User: How can a nanobody cover a site where greasy side chains lie among charged ones, burying the first kind without stranding the second? The target is LolD, the ATP-binding protein of the lipoprotein-releasing system of Paramagnetospirillum magneticum.

Target sequence: MNNHGLKLDNIRRAFKQGKDDLEVLKGANLEIRAGEIVALVGPSGAGKSTLLHIAGLLERPDGGEVFLAGNPAGALGEKERTQLRRLHLGFVYQYHHLLPEFSAIENVVLPQMIAGVPQAKARERAMELLGRMKLAERAEHRPGQLSGGEQQRVAICRALANAPRVLLADEPTGNLDPHTADGVFDELIRLVKGSGVAALIATHNPDLAARMDRVVKMSEGLLVEV

Starting nanobody: QVQLQESGGGLVQAGGSLRLSCAASGRTIKDDLLGWYRQAPGKEREFVATISYKGNAIYADSVKGRFTISRDNAKNTVYLQMNSLKPEDTAVYYCAALWGSLGITPVGEDDDRYWGQGTQVTVSS

Structure prediction before any mutation:
């Protein structure tokens, strides 16, 4: 089979705005191979988050097809879509969304337990990921005991916990000061490259975009290679 | 949508035991974590225990060795067996379900947690 991580085939999406339709996506095409990191750039409101939500099976397109790890998603029911997300997707948001009642390592363990991984094995993987993000000494801390950068590093580990084929990130360092953002981003890229994940990372930061394998721009509802 | 119904709370003497039940309805629970939280008067709600569909469990340190969580997947029911109860275990105990793909659903659109109404547990000294 092809080494596809993510493919978006002619993705269309429109929203009702009063009496008119606002076409946010007008036939977007994208293919990301395993191990390839792609920047998604464009101004705020251009449709980057909508594209990521469709790619992440969180929202259905009005037309076109999403292929996740070679699997078309359009005909799948919500149960099957949930299973694909759980097993094949990782998502990093601008806000970390960690569960505050669980420690850093527990936040990385939980998605693995849901996927059926035994707890001992899940903790071993969680510690490995945390160690690669320089958080081994913080593993038993709760989110409230962590800096914003440390919280985001835990969220990145959580997104990669189930060894997904695809990582989607929406401004993953957007709430961090520039120095912290640079460090967290370097660690994210290193971790993703080492794992063979296909990644789509939305950012408005041109310096971060330049450090990825490819740059695609959202322009008038379409994706354009830069 | 899920609905969670707790039962089994009550008054018990220190050192005693209680078994809480939580019946879940509205969705299949086999893809979710079910668990228990508790809230004493004037305190924040705190985690007690959670269990996956396959029986893997996590416990808060304060209850390890005394409480056991289990589930009956055929009845969509989770149980909390509470032994060696202490006055500090007095609280309203809430059943909770984690929906969706944990960490993928953004906070603010859909809450990843659903709560029951709670059941009172009172441990007298």
């Amino acid at each position: 089979m092809n080494n596809h991580g993510l493919k978006l085939d002619n993705i269309r999406r429109a929203f009702k705005q009063g009496k008119d339709d606002l076409e946010v996506l007008k036939g977007a095409n994208l293919e990301i191979r395993a191990g390839e990191i792609v920047a998604l750039v464009g101004p705020s409101g251009a449709g980057k988050s909508t594209l990521l939500h469709i790619a992440g099976l969180l929202e259905r397109p009005d037309g076109g097809e999403v292929f996740l790890a070679g699997n078309p998603a359009g005909a799948l029911g919500e149960k099957e879509r949930t299973q694909l997300r759980r097993l094949h997707l990782g998502f990093v948001y601008q806000y970390h969304h960690l569960l505050p009642e669980f420690s850093a390592i527990e936040n990385v363990v939980l998605p693995q337990m849901i996927a059926g991984v035994p707890q001992a094995k899940a903790r071993e993987r969680a510690m490995e990921l945390l160690g690669r993000m320089k958080l081994a000494e913080r593993a038993e801390h709760r989110p409230g005991q962590l800096s914003g950068g440390e919280q985001q590093r835990v969220a990145i580990c959580r997104a990669l916990a189930n060894a997904p084929r695809v990582l989607l990130a929406d401004e993953p360092t957007g709430n961090l000061d520039p120095h912290t953002a640079d460090g967290v981003f370097d660690e994210l890229i290193r971790l993703v490259k080492g794992s063979g994940v296909a990644a789509l990372i939305a950012t408005h930061n041109p310096d971060l975009a330049a450090r990825m394998d490819r740059v695609v721009k959202m322009s008038e509802g379409l994706l354009v290679e830069v | 949508q899920v609905q969670l119904q707790e039962s089994g709370g009550g008054l018990v003497q220190a050192g005693g035991s209680l078994r809480l039940s939580c019946a879940a309805s509205g969705r299949t629970i086999k893809d979710d974590l079910l668990g228990w939280y508790r809230q004493a008067p004037g305190k924040e709600r705190e985690f007690v225990a959670t269990i996956s569909y396959k029986g893997n469990a996590i416990y808060a340190d304060s209850v390890k060795g005394r409480f056991t969580i289990s589930r009956d997947n055929a009845k969509n029911t989770v149980y909390l067996q509470m032994n060696s109860l202490k006055p500090e275990d007095t609280a309203v105990y809430y059943c909770a379900a984690l929906w969706g793909s944990l960490g993928i659903t953004p906070v603010g659109e859909d809450d990843d947690r659903y709560w029951g109404q709670g059941t009172q547990v009172t441990v007298s000294s």

Model: The starting design sets Leu33 and Leu102 against the target's Leu110 and Ile114, while its Asp31 and Arg113 form salt bridges with target Arg86 and Glu101, respectively. Numbering is sequential along each chain, with no antibody scheme. All structures and outcomes here are computed, and none is measured.

User: What do S101D and T105G, both in CDR3, do?

Model: Predicted binding is stronger, and this candidate becomes the running best. Binder Ser101 only grazes target Thr82, Arg85 and Arg86, whereas Asp101 forms a salt bridge with Arg85. Gly105, like the threonine it replaces, just brushes target Tyr93. Charge pairing is a plausible source of the gain, though the two changes are not separated.

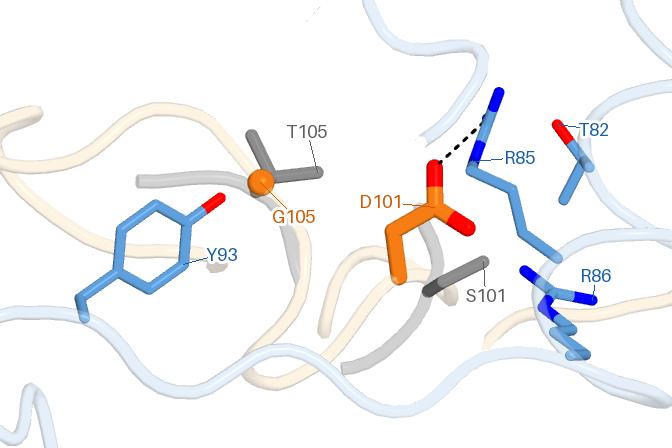
S101D and T105G beside target Thr82, Arg85, Arg86 and Tyr93, with old side chains gray, new ones orange and target residues blue. In every panel, a dashed line is a polar contact in that particular model; a bond that most other predictions lack is treated as absent in the text.

User: What about L98Y with G100N in the same loop?

Model: The pair underperforms the running best in silico. Binder Tyr98 trades leucine's nonpolar contact with target Phe102 for a hydrogen bond to Glu101. Asn100 loses glycine's backbone hydrogen bond to target Arg86 and hardly reaches Ile114. Polar groups may be a poor fit beside these greasy residues.

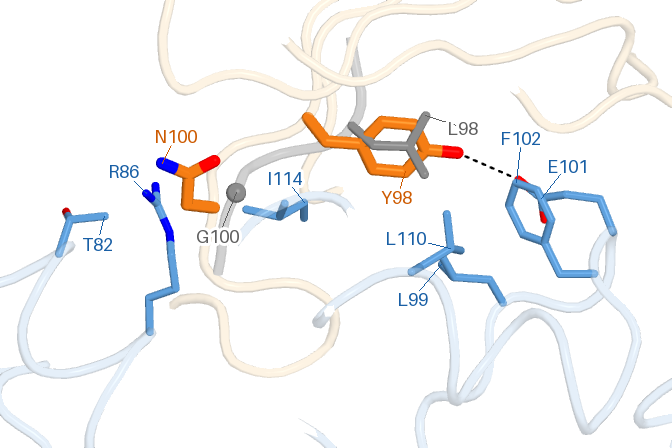
L98Y and G100N with target Arg86, Glu101, Phe102 and Ile114.

User: And A57T in CDR2 with V107G in CDR3?

Model: Computed binding goes down. Binder position 57 stays at the fringe, while Gly107 gives up valine's packing against target His97. The binder's Asp31 salt bridge and Tyr37 hydrogen bond also disappear, although its Arg45 gains a bridge to target Glu101. A more flexible loop could be part of the cost.

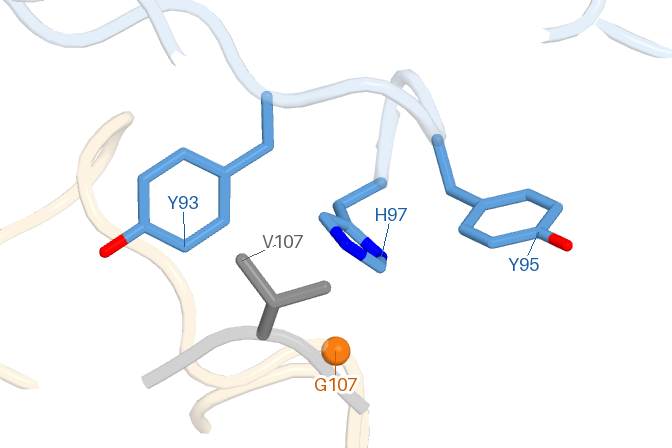
V107G near target Tyr93, Tyr95 and His97.

User: How do the CDR3 changes I104K and G105Y fare?

Model: Predicted binding is much weaker. Binder Ile104 rests against target Arg85 and hydrogen-bonds through its backbone to Tyr93. Lysine keeps only glancing contacts, and the new tyrosine finds nothing firm. A positive charge near target Arg85 may be repelled, and the loop may not accommodate a ring at 105.

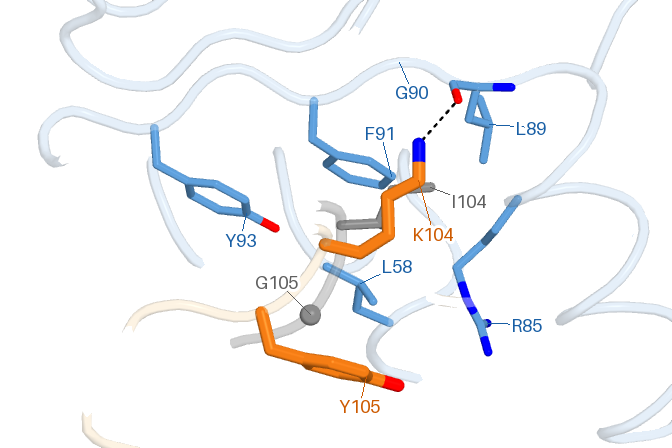
I104K and G105Y among target Leu58, Arg85, Phe91 and Tyr93.

User: What if CDR3 takes G105M and G108Y?

Model: That is computed to be strongly unfavorable. In the running best, these glycines lightly touch target Tyr93 and His97, respectively. The candidate cannot be placed reliably, so there are no new contacts to interpret. Glycine allows backbone shapes that other residues resist, and the loop may depend on them.

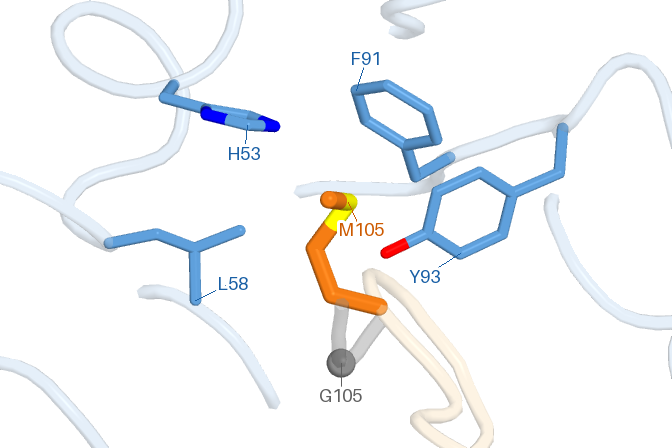
G105M with target His53, Leu58, Phe91 and Tyr93.

User: What is the effect of L102Y and V107L, also in CDR3?

Model: Predicted binding is about the same, so the running best stays. Binder Tyr102 keeps leucine's contacts with target Leu99 and Leu110, reaches Pro111 and Ile114, and hydrogen-bonds to Asn107 and Arg158. Binder Leu107, however, loses valine's hold on target His97. A gain and a loss may be cancelling.

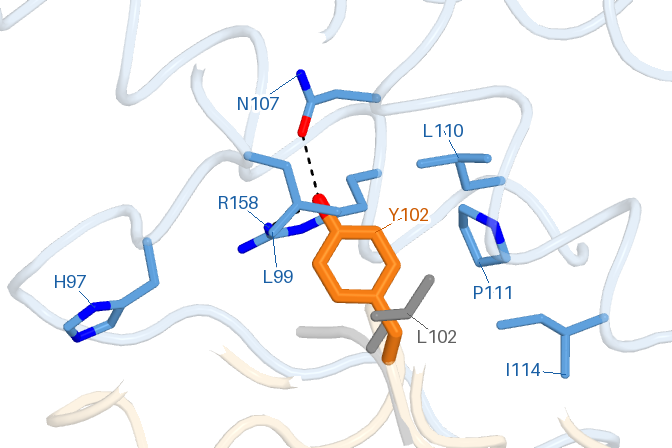
L102Y among target Leu99, Asn107, Leu110 and Arg158.

User: What comes of A57R in CDR2 with G108V in CDR3?

Model: Computed binding goes down sharply. Binder Arg57, like alanine, only skims target Met113 and Gln119, and the binder's Val108 has no lasting partner. Its Asp31 and Tyr37 lose their polar links as its Arg45 gains one. These contacts do not explain so large a drop.

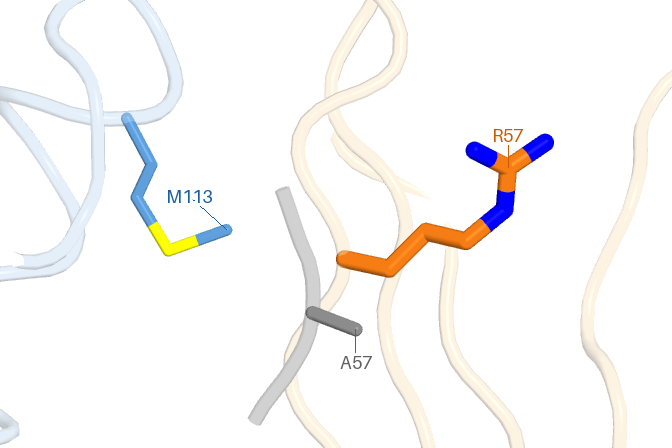
A57R next to target Met113.

User: How about N56K in CDR2 and G105D in CDR3?

Model: This candidate underperforms badly in silico. Binder Asn56 lies against target Pro118 beforehand, but no dependable binding geometry emerges afterward. Either new charge could be responsible, though replacing binder Gly105 again coincides with a large loss.

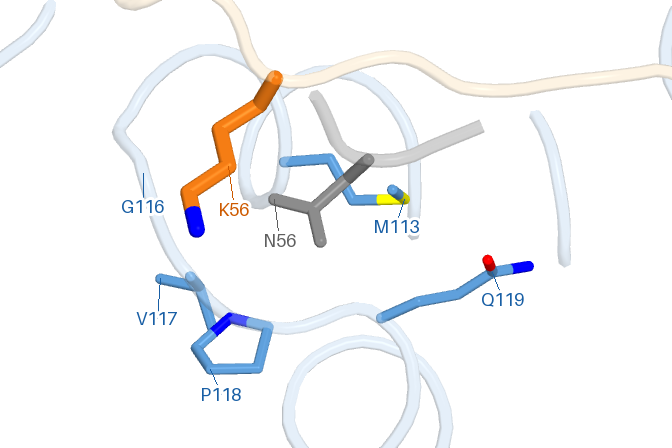
N56K alongside target Met113, Val117 and Pro118.

User: And L33I in CDR1 with G108N in CDR3?

Model: Predicted binding is far weaker. Binder Leu33 nestles among target Leu110, Met113 and Ile114, while the candidate's placement is too uncertain to describe. Isoleucine branches nearer the backbone and may fit that helix poorly, but losing the binder's Gly108 could equally be the cause.

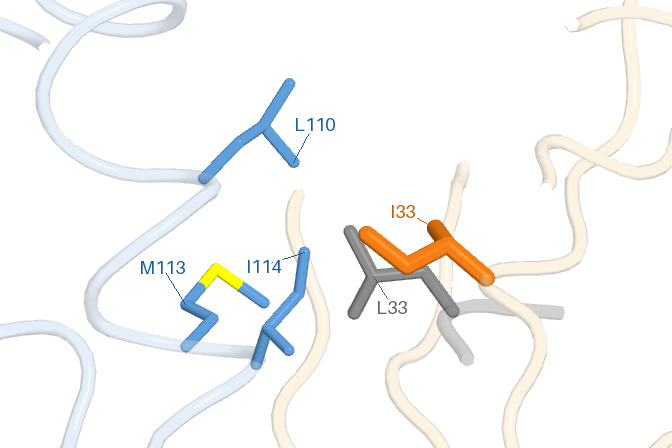
L33I facing target Leu110, Met113 and Ile114.

User: What happens with I58L in CDR2 and G100M in CDR3?

Model: The candidate outperforms the running best in silico and takes its place. Binder Leu58 keeps isoleucine's contact with target Met113 and adds Phe102 and Glu106. Met100 gives up glycine's backbone bond to target Arg86 but settles against Ile114. Broader nonpolar contact may outweigh that loss and the packing shed by binder Ser52 and Lys54, although neither change can be credited alone.

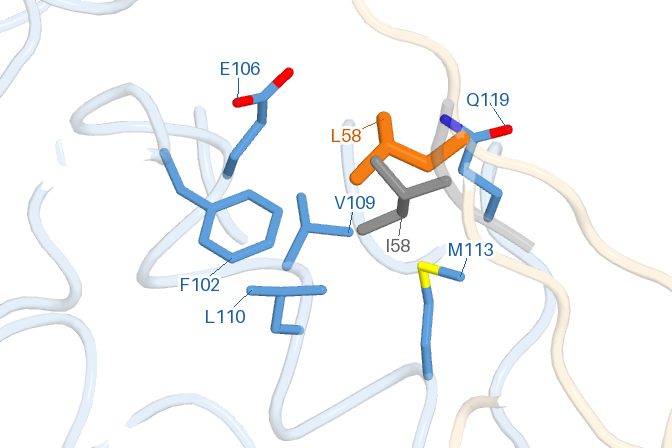
I58L with target Phe102, Glu106 and Met113.

User: From there, what do G103D and P106V in CDR3 do?

Model: Together they are computed to be unfavorable. Binder Gly103 shares a backbone-to-backbone hydrogen bond with Phe91 in a target strand, and aspartate exchanges it for contact with target Tyr93. Val106 leaves proline's partners, target Leu99 and Arg158, for His97. Binder Ile104 also parts from target Phe91, suggesting that the loop sits less snugly.

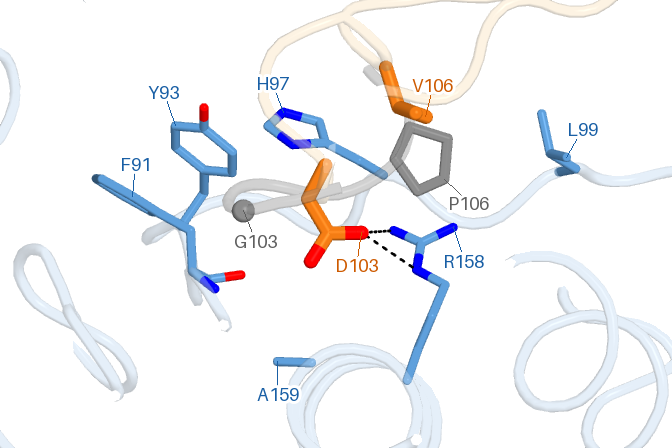
G103D and P106V near target Phe91, Tyr93, His97 and Arg158, with the old binder laid onto the new pose.

User: How does N56I in CDR2 fare with V107Y in CDR3?

Model: Computed binding holds roughly level, and neither change is kept. Binder Ile56 lies against target Met113 and Gly116, where asparagine makes only faint contact. Tyr107 swaps valine's backbone bond to target His97 for a hydrogen bond to His53 and packing against His53 and Leu58. Contacts lost by binder Tyr37, Ile104 and Pro106 may offset the additions.

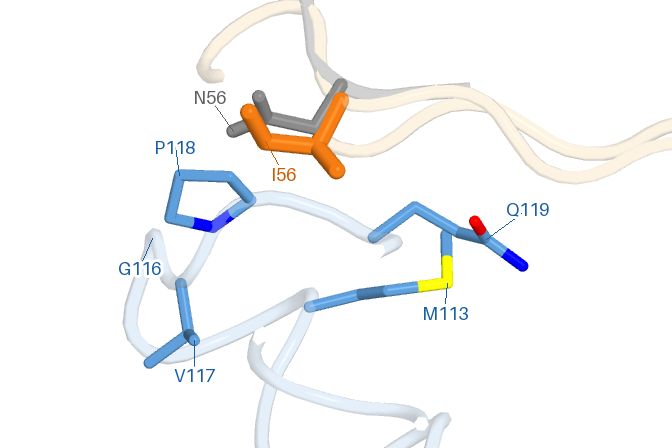
N56I beside target Met113 and Gly116, with the old binder overlaid on the new pose.

User: What about A57T in CDR2 with L102M in CDR3?

Model: They roughly tie with the running best in silico, which is retained. Binder Thr57 remains peripheral. Met102 moves from leucine's place by target Arg86, Pro111, Ile114 and Ala115 toward Leu58, Arg85 and the strand from Leu89 to Phe91, making a backbone hydrogen bond with Phe91. One nonpolar berth may be about as good as the other.

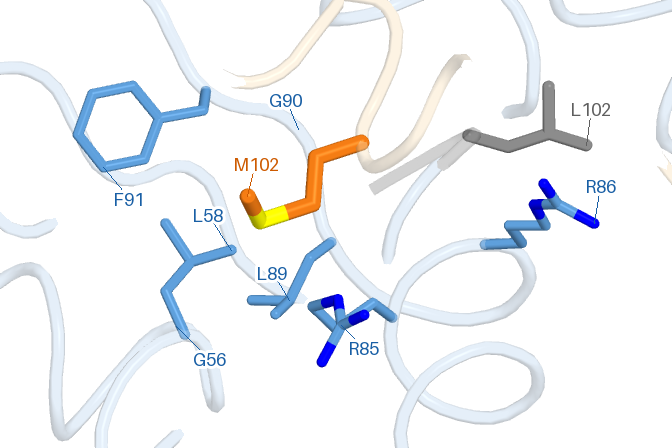
L102M with target Leu58, Arg85, Leu89 and Phe91.

User: And K54Y in CDR2 with G103D in CDR3?

Model: The pair is computed to be about neutral and is not carried forward. Binder Tyr54 covers target Ile114, Ala115 and Gly116, whereas lysine scarcely reaches Gly116. Binder Asp103 loses glycine's bond to target Phe91 and finds no stable replacement. The ring's added contact might compensate for that.

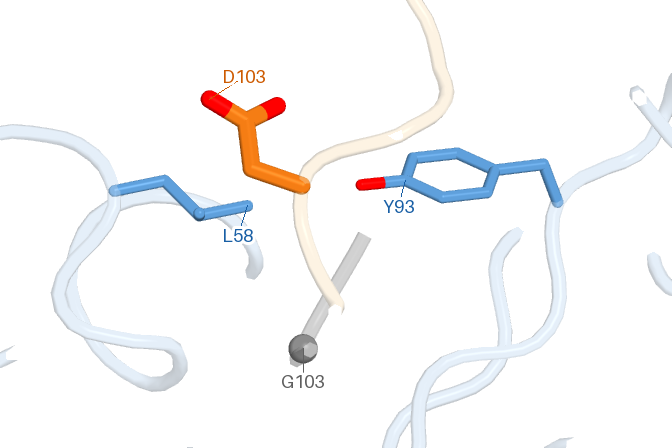
G103D near target Leu58 and Tyr93, with the old binder superimposed on the new pose.

User: What do L58T in CDR2 and G103W in CDR3 give?

Model: Predicted binding is much weaker. The changes replace a leucine that spans target Phe102, Glu106 and Met113 and a glycine bonded to target Phe91, and the resulting complex is too uncertain to read. Threonine may be too small and polar, or tryptophan too bulky beside the strand.

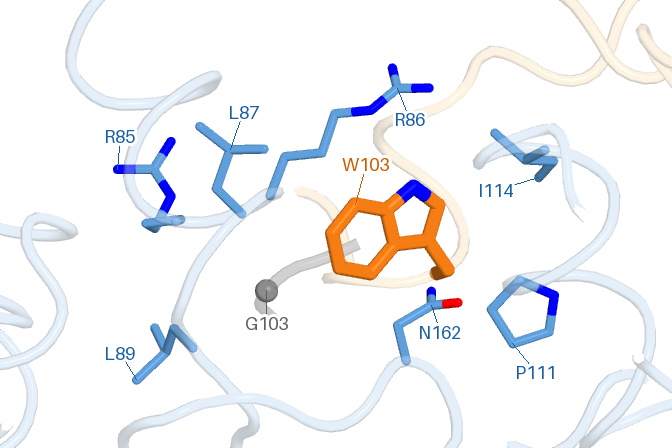
G103W near target Arg85, Arg86, Leu89 and Ile114, with the variant laid onto the earlier design's pose.

User: Which design is best overall?

Model: The one carrying I58L, G100M, S101D and T105G. It far outperforms the start in silico, and its interface is predicted with moderate confidence.

Final nanobody: QVQLQESGGGLVQAGGSLRLSCAASGRTIKDDLLGWYRQAPGKEREFVATISYKGNALYADSVKGRFTISRDNAKNTVYLQMNSLKPEDTAVYYCAALWMDLGIGPVGEDDDRYWGQGTQVTVSS

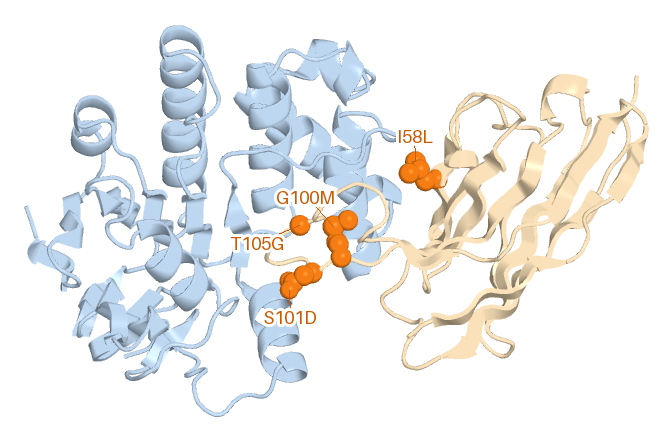
The whole final complex, with the target pale blue, the binder pale orange and the side chains that differ from the start as orange spheres.

User: So what does this target want from a binder?

Model: The predictions favor nonpolar side chains over the target helix from Leu110 to Ala115, supplied by binder Leu33, Leu58, Met100 and Leu102. Position 102 also seems to accept tyrosine or methionine. Nearby, binder Phe47 covers target Phe102, and binder Leu98 and Pro106 meet target Leu99. Matching polar groups surround this patch: binder Asp31 and Asp101 for target Arg86 and Arg85, and binder Arg113 and Tyr37 for target Glu101.

They also favor a CDR3 lying close enough for the backbone of Gly103, Ile104 and Val107 to hydrogen-bond with target Phe91, Tyr93 and His97. Every candidate that replaces binder Gly105 or Gly108 has far weaker predicted binding, so both look worth keeping. Lysine at binder position 104, tryptophan at 103 and threonine at 58 also look best avoided, though each appears only alongside another change.